A glutamate set among tryptophans and tyrosines is the most distinctive residue of this binding site. The target is a GyrI-like domain-containing protein from Gammaproteobacteria, and the binder is a 65-residue minibinder that meets it with two helices. All structures and effects described here are computed predictions, and real binding may differ.

Target sequence: MKPVSIEAIQVHGLVVRTRNVDEMNPETSKIAPLWQQFWQDVAPLLDEQKSQVYGVYYDYESDASGEFNVMAGTDFLTNDNASLKPVTIEKGNYLVFVGKGDMPQTVINTWADIWAYFSADNCEYQRAYTTDFELWKGGDEVHIHIAVK

Starting binder: MRKLTKEELQRIYREFMRYLAAFRRYIQKNRGKFSEKELAELAEMASIAASSFMAFYFYYERLNQ

A model of the two together, with the target as the first chain:
């Protein structure tokens, strides 16, 4: 598997700051309500042809153990008056994992594959913890980009 | 992708929630086998899978309004 070089991408959206251990408990989860709010409040501002939907993980305090931001956002808004925050997906090298198929198996399997890849003893690449992102290709296909050094 | 009925979407939701619950139980039962770093990475996998799932789920939930 080889990284791809990606140019910077400007995304605007809704943001929460969280930590992974807190997200394992549905009662403390911030990410689920974030996506609910995105589809309710931001989706009317999307253009069916121009807008792509992103999940962006950024401002990592450290690594998987620390706090980080999650944005539910888009690269194109039909109206720029919304109180949406900006983030830049950093230019850099990314490993891309593609999930397409029946849910929920697709997202379960794709993230399990990412975990297995970076957990391998001879893993060729090290995570950068700059910006990681998922790009939605319609309702059932997601491309997960993991930043690497 | 195919349009999903409310019943199909709810079945998919319950299936994902069963996965998360089983994963949490596995981690809790096996906590002593993992370093703090490993626990954080396992938590990350579950957290981000849930993020991806909720993006999917609420997209289709909105379409069924």
């Amino acid at each position: 598997m080889k990284p791809v070089s990606i140019e910077a991408i400007q995304v605007h959206g809704l943001v929460v700051r969280t930590r992974n251990v807190d997200e394992m408990n549905p009662e403390t989860s911030k990410i689920a309500p974030l996506w609910q709010q995105f589809w309710q409040d931001v989706a009317p501002l999307l253009d069916e042809q121009k807008s792509q939907v992103y999940g962006v993980y950024y401002d990592y305090e450290s690594d998987a153990s620390g706090e980080f931001n999650v944005m539910a956002g888009t690269d194109f808004l039909t109206n720029d008056n919304a109180s949406l925050k900006p983030v830049t997906i950093e230019k850099g090298n990314y490993l891309v994992f593609v999930g397409k198929g029946d849910m929920p198996q697709t997202v379960i399997n794709t993230w399990a594959d990412i975990w297995a890849y970076f957990s391998a003893d001879n893993c060729e690449y090290q995570r950068a913890y700059t910006t990681d992102f998922e790009l939605w290709k319609g309702g059932d296909e997601v491309h997960i980009h993991i930043a690497v050094k | 992708m195919r349009k999903l009925t409310k019943e199909e979407l709810q079945r998919i939701y319950r299936e994902f929630m069963r996965y998360l619950a089983a994963f949490r139980r596995y981690i809790q039962k096996n906590r002593g086998k993992f370093s703090e770093k490993e626990l954080a990475e396992l938590a990350e996998m579950a957290s981000i899978a849930a993020s991806s799932f909720m993006a999917f789920y609420f997209y289709y939930e909105r379409l069924n309004q």

That glutamate is the target's Glu134. The binder's second helix runs past it and past target Trp35, Trp39, Trp111 and Trp136, while the first helix meets target Met24, Pro104 and Ile108. Mutations are always in the binder, and each candidate is compared with the parent, the best design so far.

The first candidate, Phe53Ile, has lower predicted affinity. Isoleucine still touches target Pro104 and Val107, but neighbouring contacts disappear, including the hydrogen bond from binder Ser52 to target Trp111. Its branching near the backbone may alter how the second helix sits.

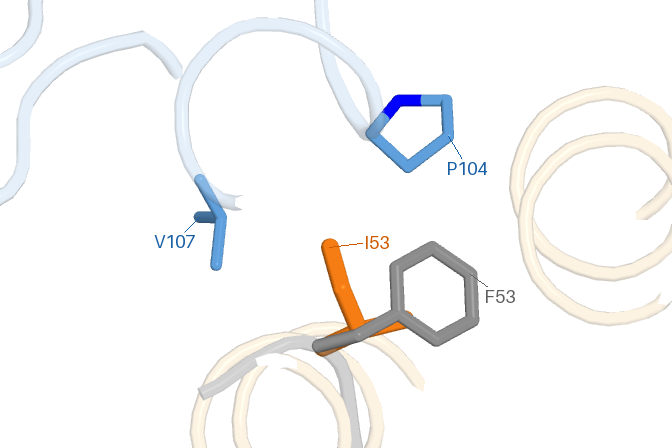
Phe53Ile beside target Pro104 and Val107, with the old side chain gray, the new one orange and target residues blue. Dashes in these pictures mark polar contacts in a single prediction; the text counts only contacts that most of the models share.

Ala55Asn is expected to enhance affinity. Alanine, on the second helix, touches target Trp35 and Trp136 and has a backbone hydrogen bond with Trp39. Asparagine gives up Trp136 but adds a side-chain hydrogen bond to Trp39, a plausible source of the gain. This candidate becomes the parent.

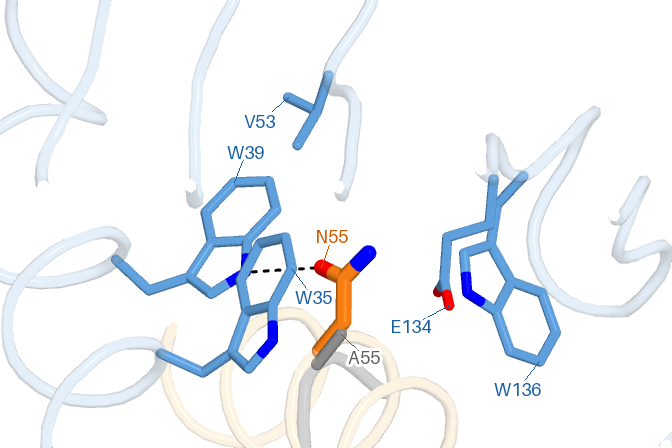
Ala55Asn among target Trp35, Trp39, Glu134 and Trp136.

With Leu42Gln/Tyr60Thr, predicted binding is unchanged. Glutamine takes over leucine's contact with target Trp115, while the short threonine loses tyrosine's reach to target Gly139. The pair is tolerated but, like every neutral change here, is not carried forward.

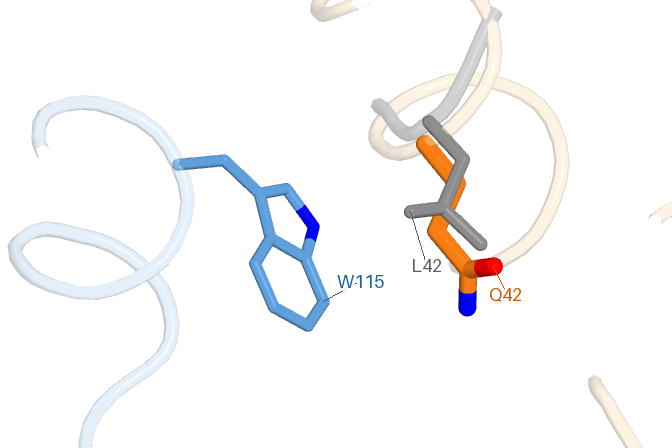
Leu42Gln beside target Trp115.

Ser52Thr leaves predicted affinity about the same. Threonine retains the hydroxyl that hydrogen bonds to target Trp111 and Glu134. Its extra methyl group brings closer contact with Glu134 and Trp136, to no evident benefit.

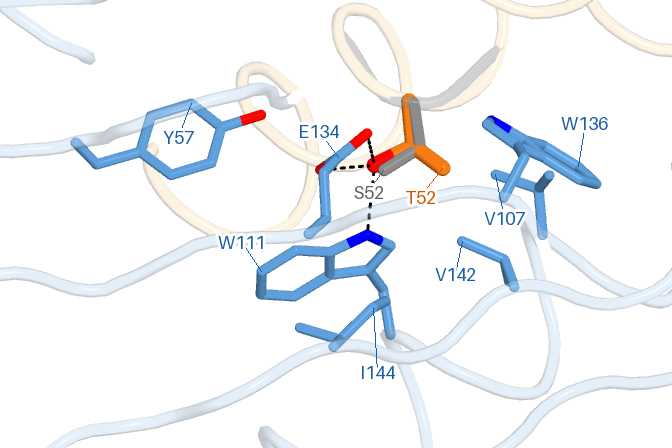
Ser52Thr among target Val107, Trp111, Glu134 and Trp136.

Phe16Tyr/Ser52Pro is expected to reduce affinity. Tyrosine keeps phenylalanine's contacts with target Pro104 and Ile108. Proline loses serine's hydrogen bonds to target Trp111 and Glu134 and may strain the helix, although binder Ser51 picks up a bond to Glu134. Proline is the likelier cause, but neither mutation is tested alone.

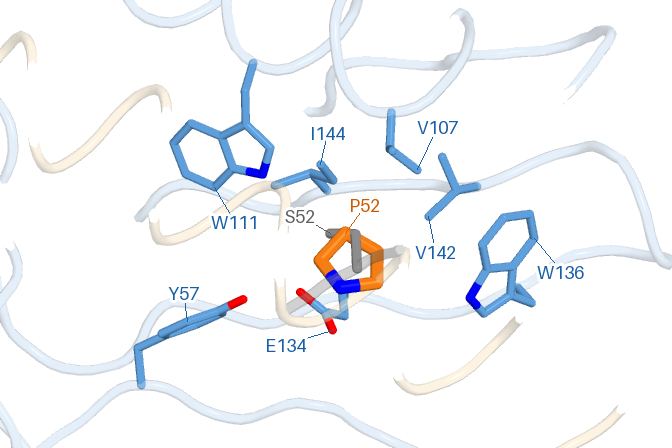
Ser52Pro among target Val107, Trp111, Glu134 and Trp136.

For Ala43Glu, predicted binding is essentially unchanged. Both side chains rest against target Asn20, Val21 and Met24. The glutamate forms no salt bridge, so its charge appears to be accommodated without being used.

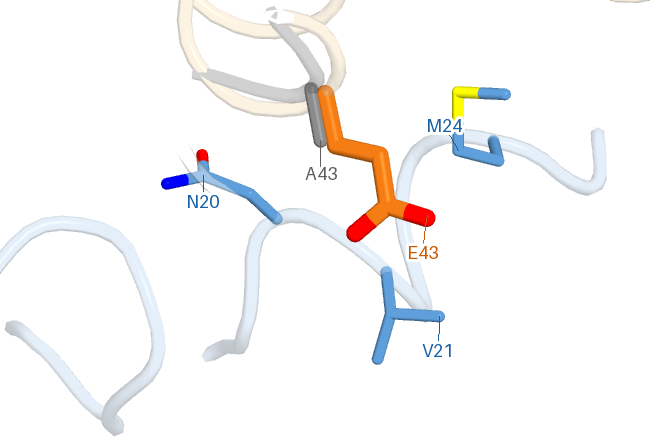
Ala43Glu beside target Asn20, Val21 and Met24.

Predicted affinity is far lower for Phe53Tyr/Asn55Asp. Tyrosine preserves the contact with target Pro104, and aspartate still hydrogen bonds to target Trp39, but it places a negative charge close to target Glu134. Repulsion between carboxylates in these aromatic surroundings is the probable reason, though a contribution from the tyrosine cannot be excluded.

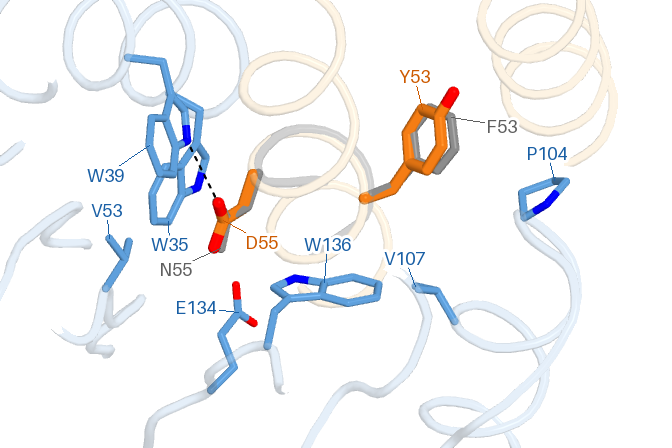
Phe53Tyr/Asn55Asp with target Trp35, Trp39, Pro104 and Glu134.

Ala50Leu makes no appreciable difference to predicted binding. Alanine has no lasting contact with the target, and leucine only grazes target Glu23 and Ser29, polar residues that offer a hydrophobic side chain little.

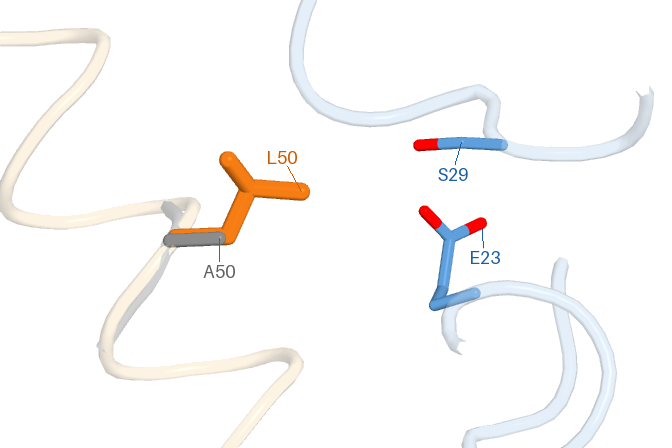
Ala50Leu near target Glu23 and Ser29.

With Arg24Ala, predicted affinity holds steady. This first-helix arginine hydrogen bonds to the backbone of target Glu23 and Met24 and touches Pro26, whereas alanine merely brushes Met24. Perhaps those bonds are worth little because water can replace them.

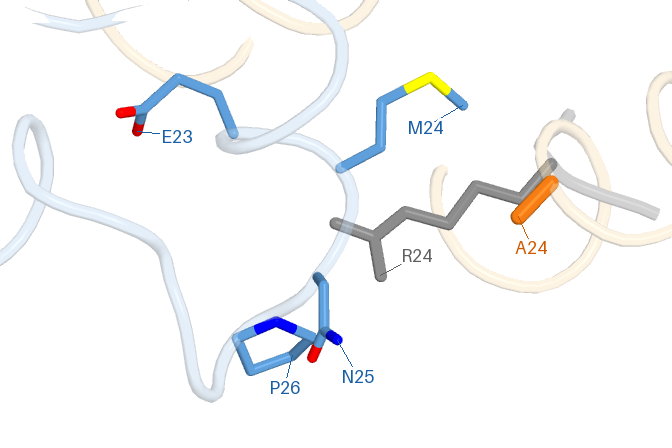
Arg24Ala beside target Glu23, Met24, Asn25 and Pro26.

Ala46Ile is expected to leave affinity as it is. Alanine already touches target Met24, and the larger isoleucine finds no further partner.

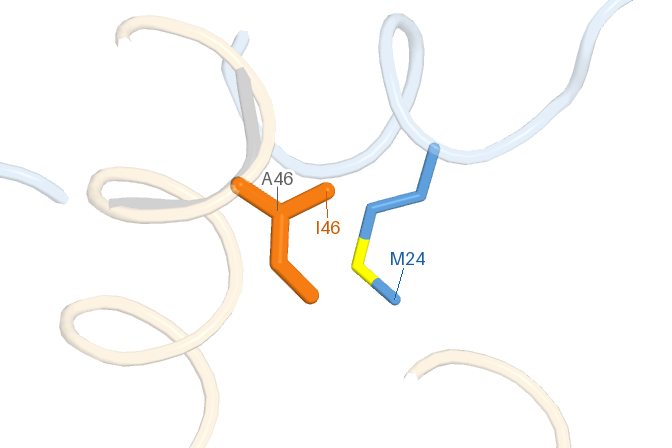
Ala46Ile beside target Met24.

Predicted binding is unchanged by Tyr19Phe. Either ring lies against target Ile108, suggesting that this hydrophobic contact from the first helix has no need of the hydroxyl.

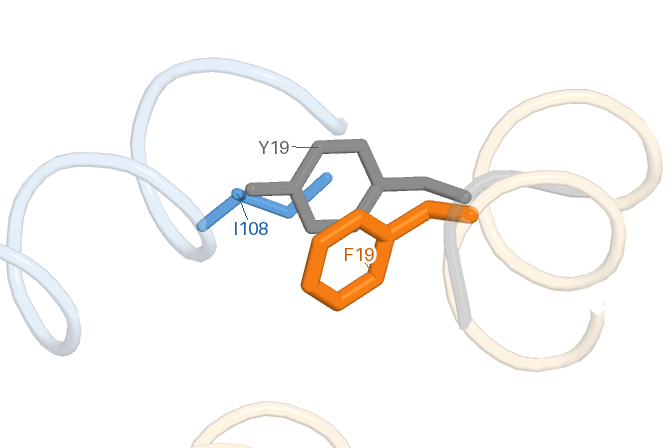
Tyr19Phe beside target Ile108.

Leu42Trp/Asn55Trp is expected to reduce affinity greatly. At binder position 42, the contact with target Trp115 persists. At 55, tryptophan touches target Trp35, Trp39, Val53 and Trp136 but forfeits asparagine's hydrogen bonding to Trp39, and binder Ser51 loses its backbone bond with Trp35. Crowding at 55 is a reasonable inference, though the two mutations are not separated. Touching more residues need not mean fitting better.

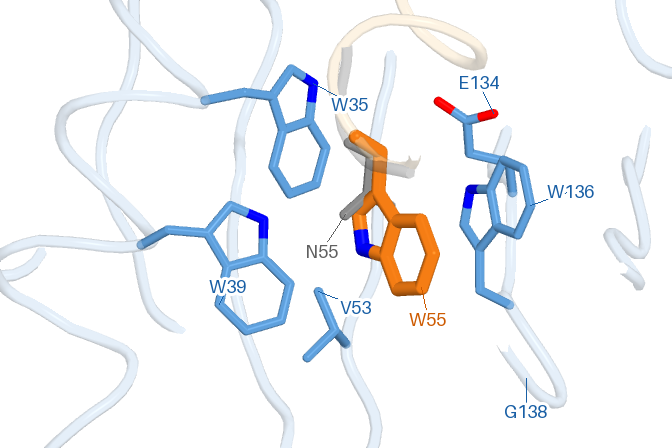
Asn55Trp among target Trp35, Trp39, Val53 and Trp136.

With Arg2Lys/Ile48Gly, predicted binding is improved. In the binder's opening loop, arginine makes no lasting target contact and lysine only skims target Asp102. Isoleucine lies against target Tyr57, Phe68 and Trp111, and glycine trades that packing for a backbone hydrogen bond with Trp111. Glycine usually costs a helix stability, but here removing the side chain may let the backbone settle closer to the target. Neither mutation is isolated, so the credit remains uncertain, and both pass into the new parent.

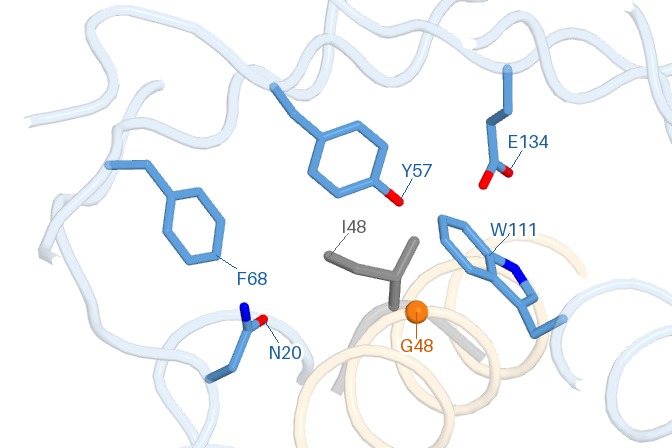
Ile48Gly among target Tyr57, Phe68, Trp111 and Glu134.

Phe53Glu has about the same predicted affinity as this parent. The ring's packing against target Pro104 and Val107 gives way to glancing contact with them and Met103. The contacts do not explain why this is tolerated when isoleucine, in an earlier parent, is not.

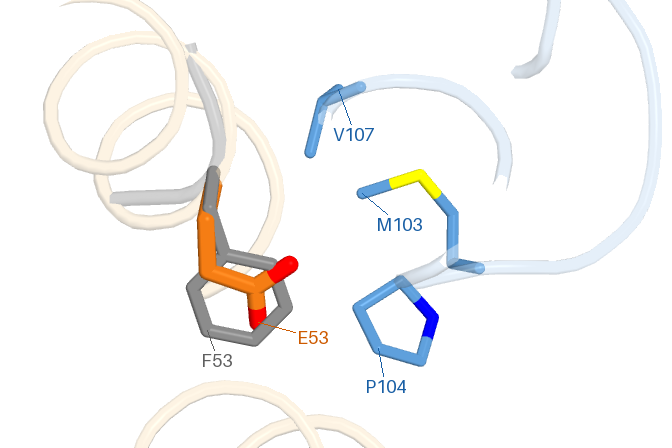
Phe53Glu near target Met103, Pro104 and Val107.

Met54Pro leaves predicted binding unchanged. Proline keeps methionine's contacts with target Ala32 and Trp35, while binder Ser51 loses a hydrogen bond to Trp35. Since proline generally disrupts helices, this tolerance deserves caution.

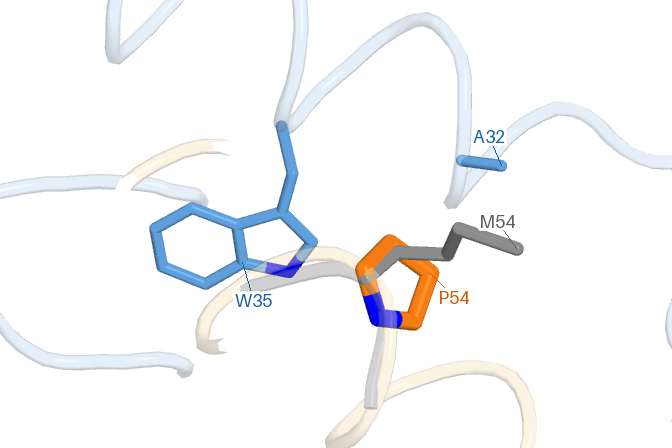
Met54Pro beside target Ala32 and Trp35.

For Glu44Arg, predicted affinity is similar to the parent's. Glutamate forms a salt bridge with target Arg127. Arginine brings a like charge near that residue but pairs with target Asp132 instead, so the new attraction may offset the cost.

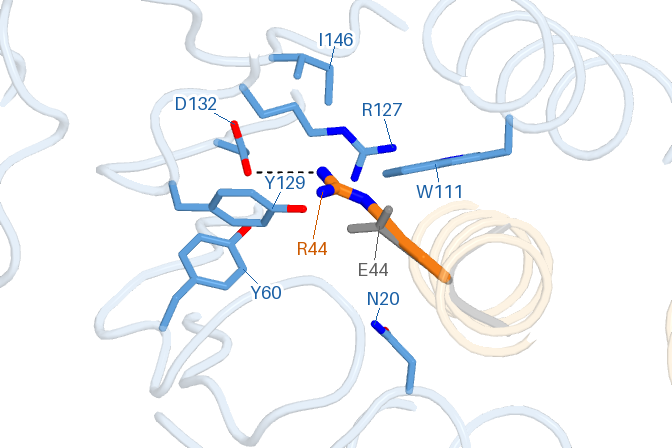
Glu44Arg with target Asn20, Arg127 and Asp132.

Phe16Leu is not expected to shift affinity. Leucine reaches target Pro104 and Ile108 just as phenylalanine does, so an aliphatic side chain seems sufficient. Elsewhere, binder Ser51 loses its hydrogen bonding to target Trp35 without apparent penalty.

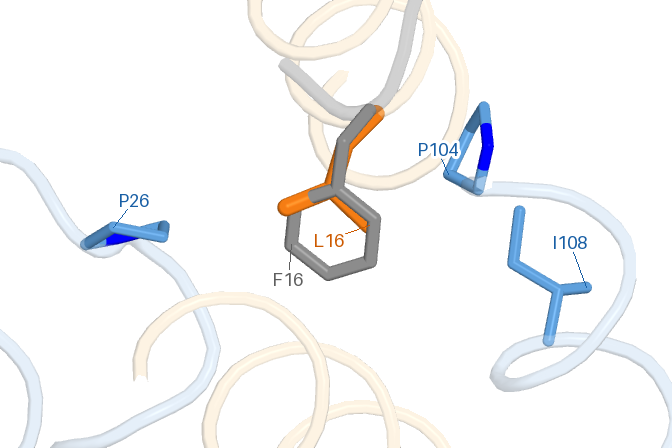
Phe16Leu with target Pro26, Pro104 and Ile108.

Predicted binding stays level with Tyr59Val. Valine maintains tyrosine's contact with target Trp39. Binder Asn55 loses its backbone bond with Trp39 and a hydrogen bond that it makes to target Glu134 in this parent, but its side-chain bond to Trp39 survives, which may be enough.

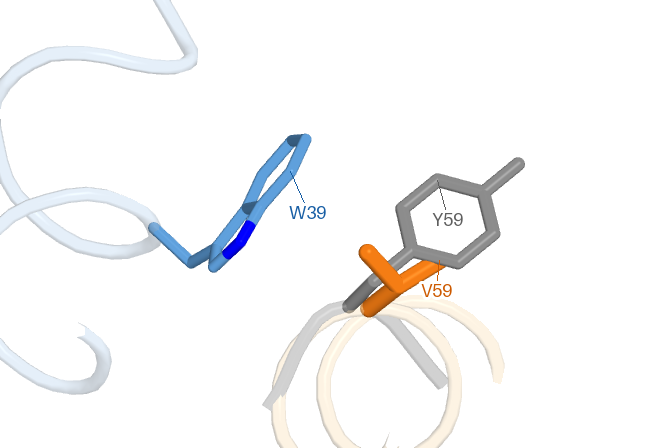
Tyr59Val beside target Trp39.

Ser52Thr, now in the parent carrying Gly48, again leaves predicted affinity unchanged. The hydroxyl keeps its bonds to target Trp111 and Glu134, and packing extends to Glu134 and Trp136. Meanwhile binder Phe53 loses touch with target Val107, and binder Asn55 loses its bond to Glu134, possibly cancelling any gain.

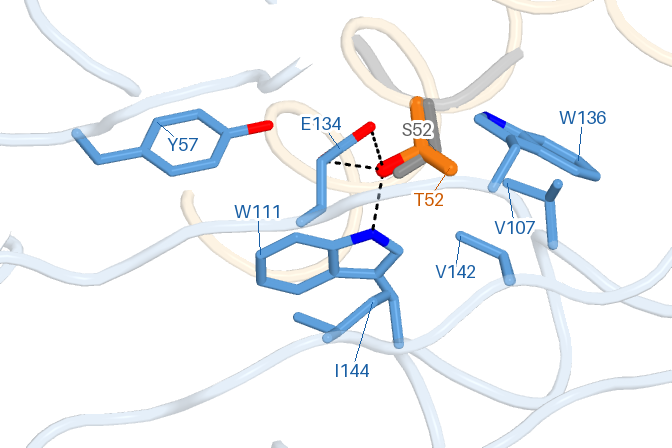
Ser52Thr with target Val107, Trp111, Glu134 and Trp136.

The best design overall is Arg2Lys/Ile48Gly/Ala55Asn. Its predicted binding is greatly improved over the start, and its interface is modelled with confidence.

Final binder: MKKLTKEELQRIYREFMRYLAAFRRYIQKNRGKFSEKELAELAEMASGAASSFMNFYFYYERLNQ

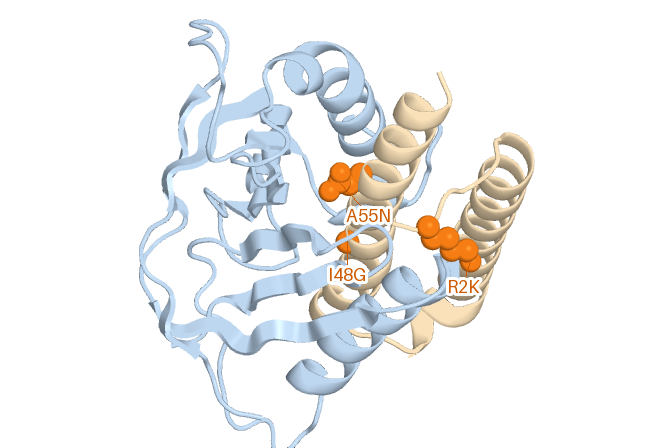
The final complex, with the target pale blue, the binder pale orange and the side chains that differ from the start as orange spheres.

The predictions favor a binder whose second helix brings small or neutral polar residues to the target's tryptophans and Glu134. At binder position 48 they favor glycine, tested only alongside Lys2, with its backbone bonded to target Trp111. Position 52 suits serine or threonine, whose hydroxyl bonds to target Trp111 and Glu134, and position 55 suits asparagine, whose amide bonds to target Trp39.

Around this core, hydrophobic side chains at binder positions 16 and 19 cover the target's Pro104 and Ile108 patch, with some latitude in shape. Binder positions 24, 43, 44, 46, 50, 54 and 59 accept the replacements tried without predicted gain. The predictions argue against isoleucine at 53 and, on the evidence of paired mutations, against proline at 52 and especially a negative charge or a bulky ring at 55.